# Designing a helical minibinder for a DUF1579 protein

The target, a DUF1579 domain-containing protein from a Planctomycetaceae bacterium: MKMMRLLILAAFLLTSATGFSNASAEDLSGAWKGTWSNSNNRHTGPLRGRFIALNDSQYRAIFRGRFFGILPFRYAVVLDAAEQEDGSIRLRGSTFVSRLYGTFDYDATVRDGHFESTYTSSRFEGTFSMDRRSTRRK

The starting binder, 69 residues long: SEIEEVIEEVMKILEKHGLKDELEMFKQVAEQVESVEDLIEVIEILIQNLGDGEYTEELEEILEELIGQ

A model of the two together, with the target as the first chain:
Amino acid sequence: MKMMRLLILAAFLLTSATGFSNASAEDLSGAWKGTWSNSNNRHTGPLRGRFIALNDSQYRAIFRGRFFGILPFRYAVVLDAAEQEDGSIRLRGSTFVSRLYGTFDYDATVRDGHFESTYTSSRFEGTFSMDRRSTRRK
Amino acid sequence: SEIEEVIEEVMKILEKHGLKDELEMFKQVAEQVESVEDLIEVIEILIQNLGDGEYTEELEEILEELIGQ
Repeated sequence: MKMMRLLILAAFLLTSATGFSNASAEDLSGAWKGTWSNSNNRHTGPLRGRFIALNDSQYRAIFRGRFFGILPFRYAVVLDAAEQEDGSIRLRGSTFVSRLYGTFDYDATVRDGHFESTYTSSRFEGTFSMDRRSTRRK
Repeated sequence: SEIEEVIEEVMKILEKHGLKDELEMFKQVAEQVESVEDLIEVIEILIQNLGDGEYTEELEEILEELIGQ
């Protein structure tokens, strides 16, 4: 069937022209640096963050910090992203940390390269505050 | 004091299980502990760094006791 083969080739060419673009949402990728704080014990310390896009509306966030400047901790959470009317990105998510520490709820905003979040649980609350680090050519 | 007794108990658990690097880190951190709230956070983060093992239940029992205060 010569006509059937021509239709298949035309359909293939049309489908191949639908090239994929990932430039639909604000790119939160890169290195983020700042501070964490805990309202219950009043300690603060260094924090680093990284965001990995899972899809158009979700990011895996990885937070790394140090307690007492020595003891490293790491938290990971999937955050649901929503663009606000003012152009900022709201990020929300929850993760189970441990039976004794409980579930941490995050509520964050990204604006102008600044990330600000609360974290709350039944026992603890505090903030994560970070700025996106610029890339350096050295 | 209770804080010092808990610190010693955690060190014994780490030593018993041959966790030498974690023991040395805990000793340094323990010098800065001033409250039960400090201990709770330190031990939780310590468990996170260690991962699952026979020591996990032992450390969680200490946490439960501290949290119940």

The site consists of strands and loops. Target F67, F68, I70, L71 and F73 form a hydrophobic patch facing binder helices 2 and 3, with the polar target residues N41 and H43 nearby. Target R99, L100, Y101, R123 and F124 meet helices 3 and 4.

All structures and binding changes here are computed, not measured. Each candidate makes one or more swaps in the running best and is compared with it.

## The flanking helices and the edge of the site

For the first candidate, Q28R with I67F, we'd expect stronger binding than the starting design's. On helix 2, Q28 only grazes target I70, whereas arginine rests against it. On helix 4, the new phenylalanine keeps isoleucine's contacts with target L100 and R123 and also reaches F124. Either larger side chain could cover more hydrophobic surface, so neither gets sole credit. Both swaps carry forward.

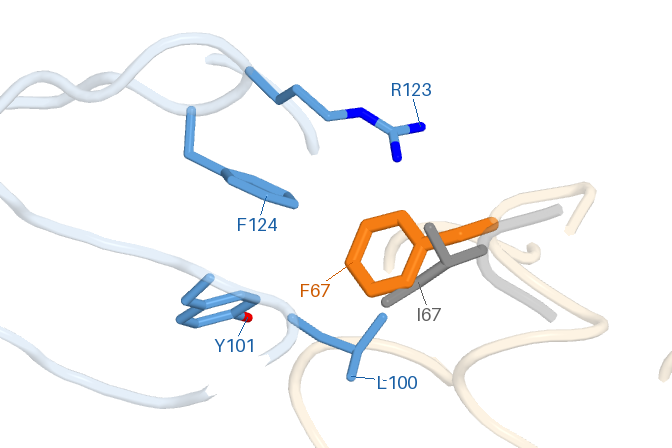
Binder I67F beside target L100, Y101, R123 and F124, with the old side chain gray, the new one orange and target residues blue. The close-ups each come from a single predicted structure, whose polar contacts are dashed; the discussion ignores those that don't recur across predictions.

The prediction for I47Q is that it weakens binding, and it is dropped. Neither residue at this helix 3 position touches the target consistently, so contacts don't explain the loss. Isoleucine may help support the binder's own fold.

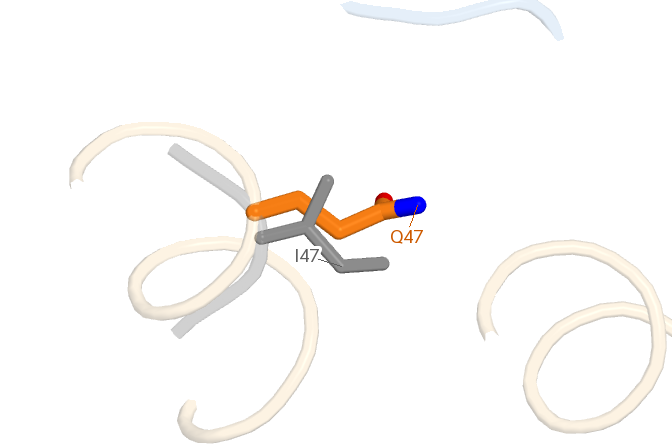
Binder I47Q, with no target residue near enough to draw.

## Acidic side chains facing target H43 and R99

With V33Y and D38N together, interaction is predicted to be strongly disfavored. Binder V33, in a loop, brushes target F68, while D38 on helix 3 lies against that ring and hydrogen-bonds to target H43. The candidate cannot be placed reliably on the target, so there are no new contacts to read, and this pair alone cannot tell us which swap is responsible.

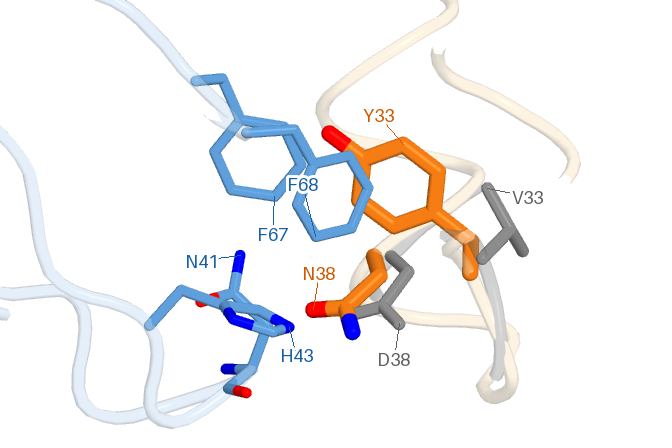
Binder V33Y and D38N laid onto the earlier design's pose, near target N41, H43, F67 and F68.

As modelled, E60S seems to bind less strongly than the running best. The helix 4 glutamate forms a salt bridge with target R99, while serine merely skims target L100. Losing the charge pair is a plausible cause, and E60 stays.

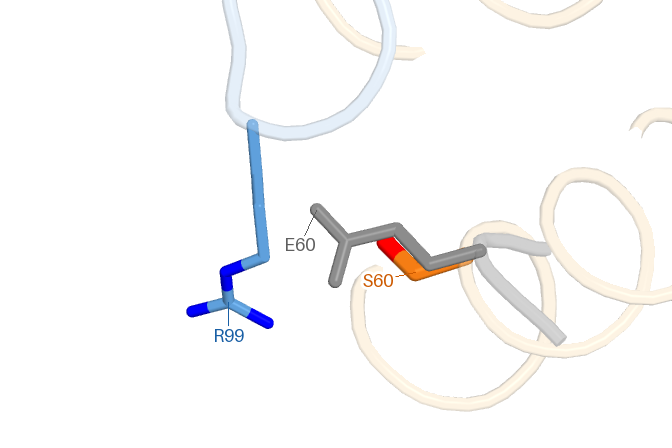
Binder E60S beside target R99.

D38M is predicted to disfavor complex formation sharply. Methionine cannot reproduce aspartate's hydrogen bond to target H43, and no dependable bound arrangement emerges. A hydrophobic side chain apparently does not suffice here, even beside target F68.

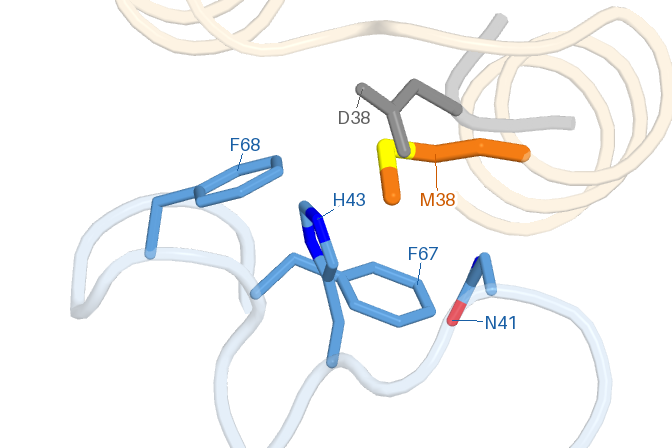
Binder D38M with target N41, H43, F67 and F68.

For D38N alone, we'd expect binding to be far weaker than the running best's. Again the binder's placement is uncertain. Asparagine is about the size of aspartate and can still hydrogen-bond, which suggests that the charged carboxylate is what suits target H43. This swap could account for the earlier double swap's loss without V33Y. D38 stays.

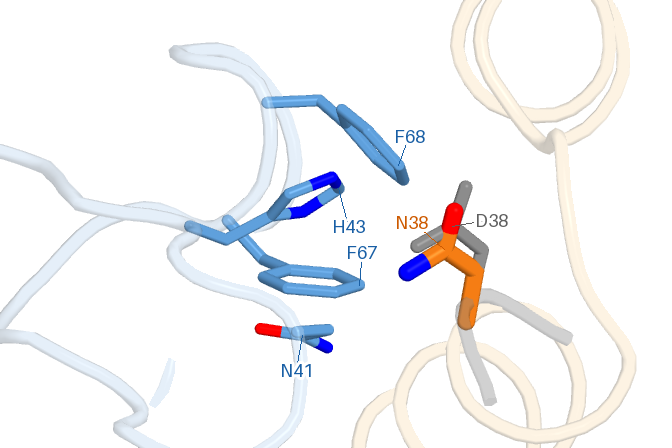
Binder D38N with target N41, H43, F67 and F68.

## The strand edge and the aromatic surface

The prediction for Q48N is that it strengthens binding. On helix 3, glutamine lies against target R74 and hydrogen-bonds to its backbone. Asparagine, one methylene shorter, keeps the bond and rests on target Y75 instead, so the shorter amide may fit this strand more snugly. The gain comes although binder Q32 and E41 lose hydrogen bonds to the target. Q48N joins the running best.

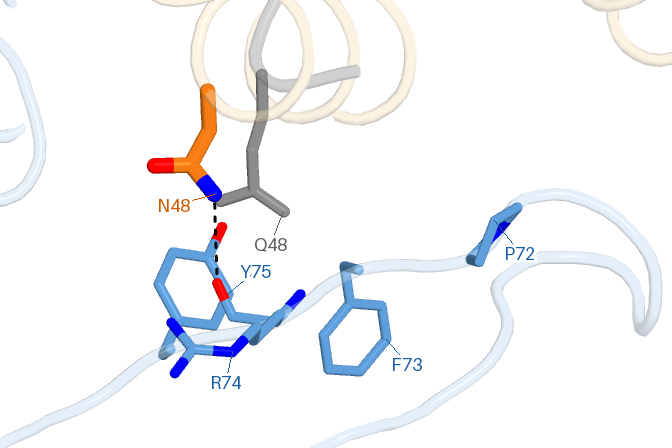
Binder Q48N beside target P72, F73, R74 and Y75.

Under E44M, the modelled interaction is essentially unaffected. The helix 3 glutamate hydrogen-bonds to target S98 and leans on Y101. Methionine gives up the bond but touches both Y101 and F124 of the target. Added packing may offset the polar loss in this setting, and the swap is not kept.

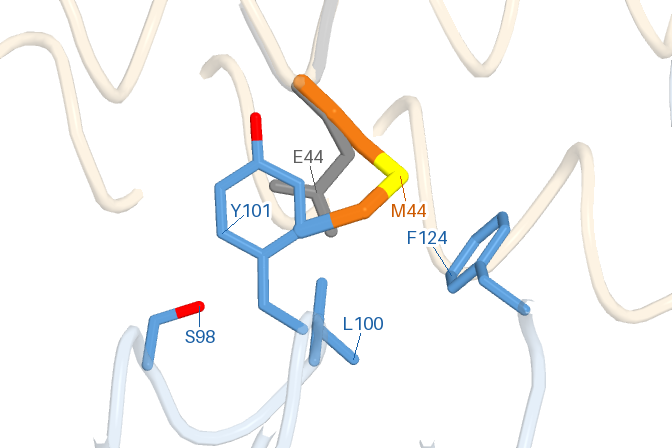
Binder E44M among target S98, L100, Y101 and F124.

In the prediction, V29A binds far less strongly than the running best. From helix 2, valine nestles against target F68, I70 and L71, while alanine no longer reaches F68. The branched side chain probably fills space in the hydrophobic patch that a methyl group leaves empty. V29 stays.

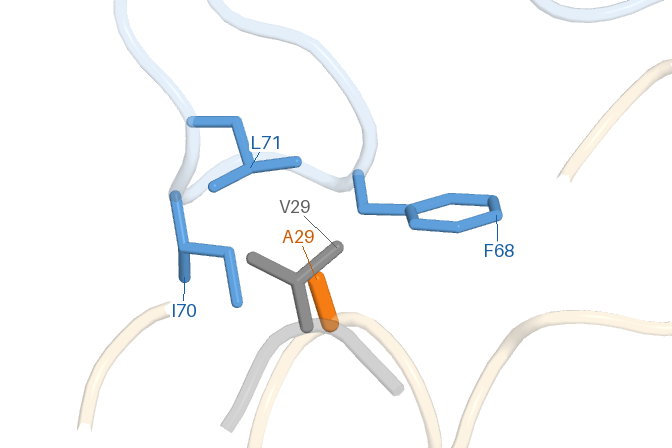
Binder V29A against target F68, I70 and L71.

Q32E with E41G is expected to disfavor complex formation heavily, and both are discarded. Position 32 on helix 2 stays on target F68 and adds I70. On helix 3, E41 lies against target F67 and F124, whereas glycine only brushes target N41 and F67. Glycine removes packing and tends to destabilize helices, but the new charge near the hydrophobic patch could also contribute.

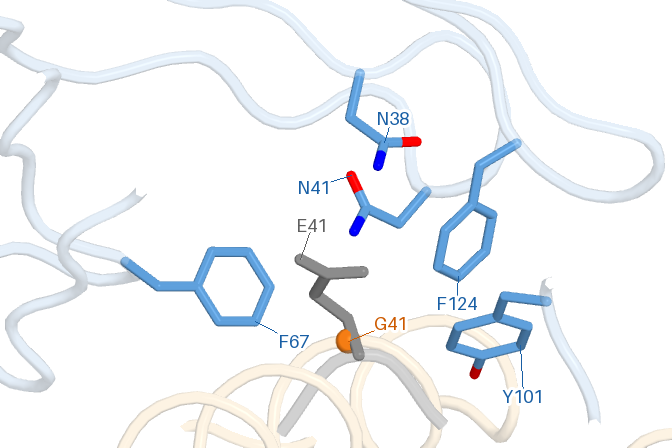
Binder E41G with target N38, N41, F67, Y101 and F124.

## The asparagine loop and the periphery

For E37M, we'd expect binding to be stronger than the running best's. Near the start of helix 3, glutamate touches target N41, and methionine spans both N40 and N41 in that loop. Binder E41 also regains its hydrogen bond and packing with target Y101. A flexible, uncharged side chain may lie more comfortably along the loop. E37M carries forward.

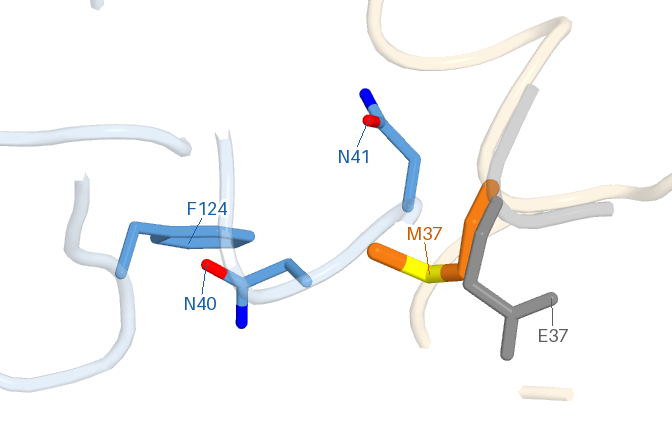
Binder E37M beside target N40, N41 and F124.

The prediction for D21R is that it greatly weakens binding, so D21 stays. Neither residue at this helix 2 position makes lasting target contact, leaving no direct explanation. Elsewhere, binder N48 leaves target Y75, and binder E57 loses a salt bridge to target R99. The charge reversal might act indirectly, through the binder's shape or placement.

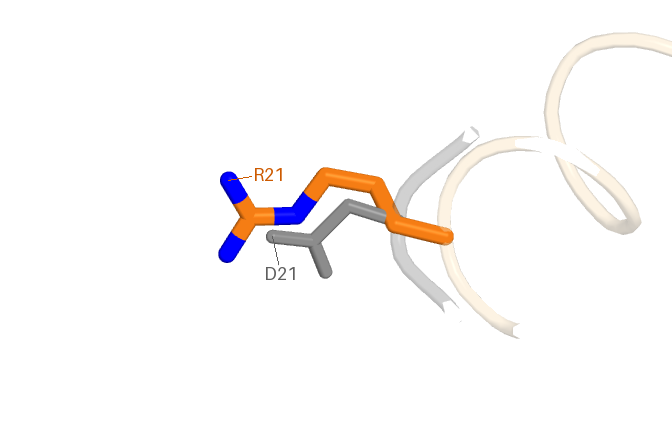
Binder D21R, with no target residue close enough to show.

## Around target Y101

With V29A and E41N, interaction is predicted to be strongly disfavored. Alanine loses target F68 and I70 and keeps only L71. The binder's new asparagine still touches target F67 and hydrogen-bonds to Y101, but no longer rests against that tyrosine. V29A was already very costly alone, so the effect of E41N remains unknown. Neither is kept.

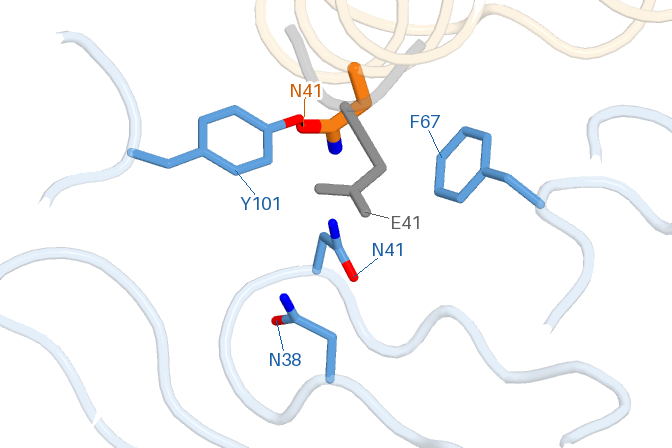
Binder E41N with target N38, N41, F67 and Y101.

As modelled, E41F with L63F seems to bind much less strongly than the running best. Binder F41 keeps target F67 and Y101 and adds N38, N40, N41 and F124, but cannot hydrogen-bond to Y101. On helix 4, F63 keeps leucine's contact with target L100 and adds Y101, while binder I40 loses its contact with that tyrosine. The rings may crowd the site, though we cannot separate their effects. Touching more residues need not mean a better fit, and both swaps are dropped.

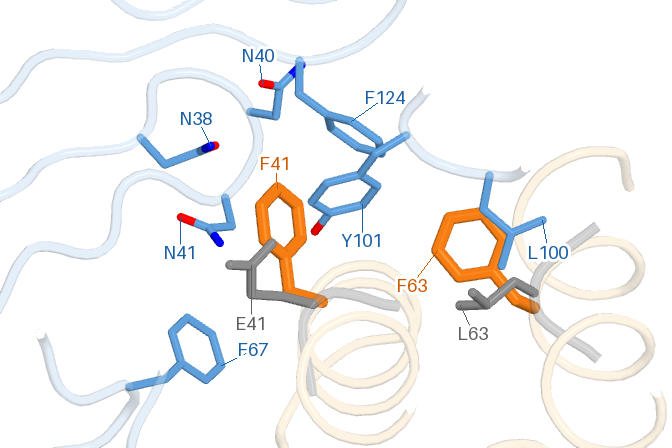
Binder E41F and L63F among target N38, N40, N41, F67, L100, Y101 and F124.

E44M, now tried with M37 in place, is predicted to disfavor complex formation. Methionine again loses the hydrogen bond to target S98, but this time touches Y101 without reaching F124. The salt bridge from binder E57 to target R99 also goes. The compensation suggested earlier seems absent, a reminder that a swap's effect depends on the surrounding sequence. E44 stays.

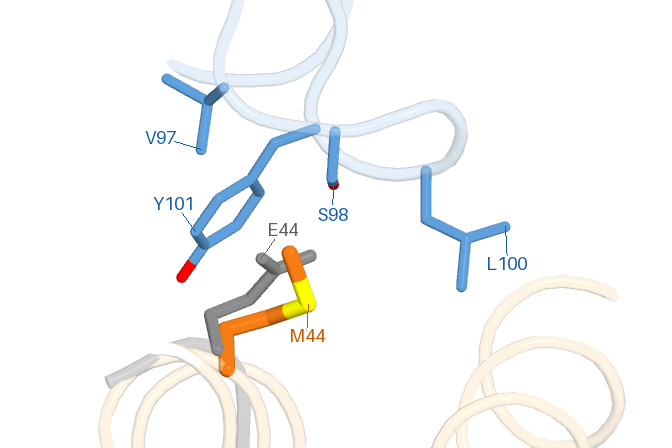
Binder E44M beside target V97, S98, L100 and Y101.

For E44D, we'd expect far weaker binding than the running best's. Aspartate preserves the bond to target S98 and the contact with Y101, and adds L100. However, binder M37 leaves target N40 and N41, and binder I40 leaves target Y101. Holding S98 with a shorter side chain may pull helix 3 out of position. The swap is not kept.

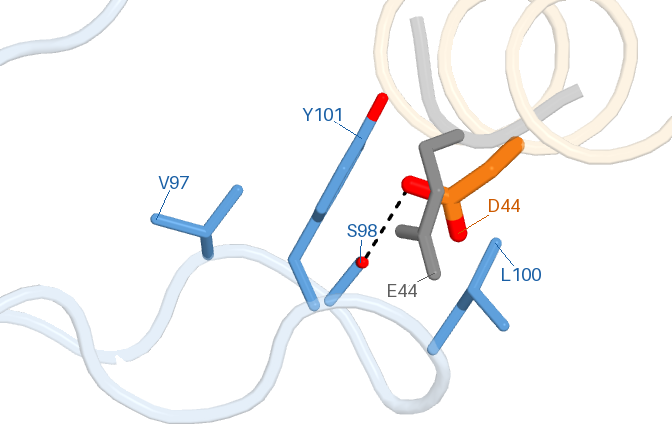
Binder E44D beside target V97, S98, L100 and Y101.

The prediction for V29A with E44M is a large drop in binding, and neither swap is retained. Alanine again keeps only target L71. Methionine trades the bond to target S98 for contact with F124 while staying on Y101, and binder I40 and E41 both lose that tyrosine. The result is consistent with the cost of V29A alone, although E44M may add to it.

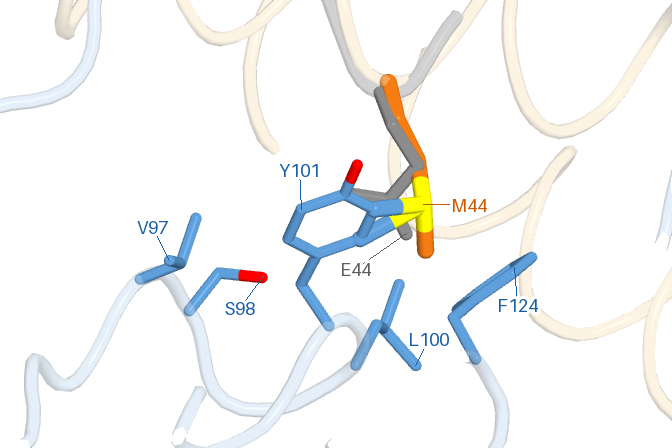
Binder E44M with target V97, S98, L100, Y101 and F124.

## The whole interface

The best design overall carries Q28R, E37M, Q48N and I67F: SEIEEVIEEVMKILEKHGLKDELEMFKRVAEQVESVMDLIEVIEILINNLGDGEYTEELEEILEELFGQ

It is predicted to bind far better than the start, with a confidently modelled interface.

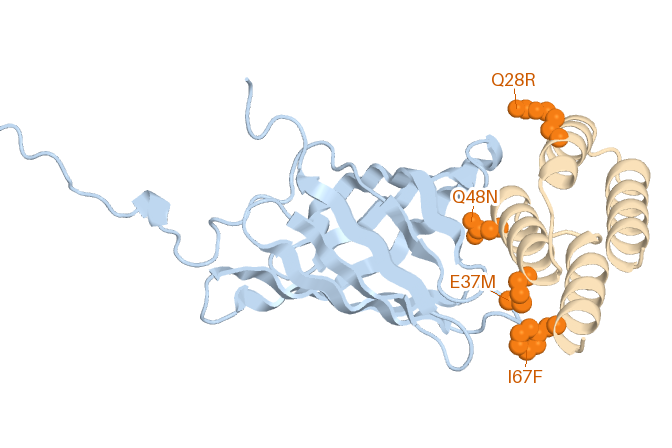
The final complex, with the target pale blue, the binder pale orange and the side chains changed by Q28R, E37M, Q48N and I67F as orange spheres.

The predictions favor a binder that covers the target's F67, F68, I70, L71 and F73 patch with hydrophobic side chains. Binder V29 has the clearest support, while M25, V42 and I45 sit there too but are untested. At the margins, the predictions favor methionine at binder position 37 along the asparagine loop and a short amide at 48 against the backbone of target R74. Binder R28 and F67 are supported only as a pair.

The favored polar side chains are specific: aspartate at binder position 38 for target H43, glutamate at 44 for target S98 and Y101, and glutamate at 60 for target R99, which binder E57 and E64 also engage. Glutamate at 41 is the cautious choice, though it is never changed alone.

The predictions argue against shrinking binder V29 or E44, removing the carboxylate of D38 or E60, and introducing bulky rings at 41 and 63 together. They also caution that positions outside the interface, such as binder D21 and I47, cannot be assumed free to change.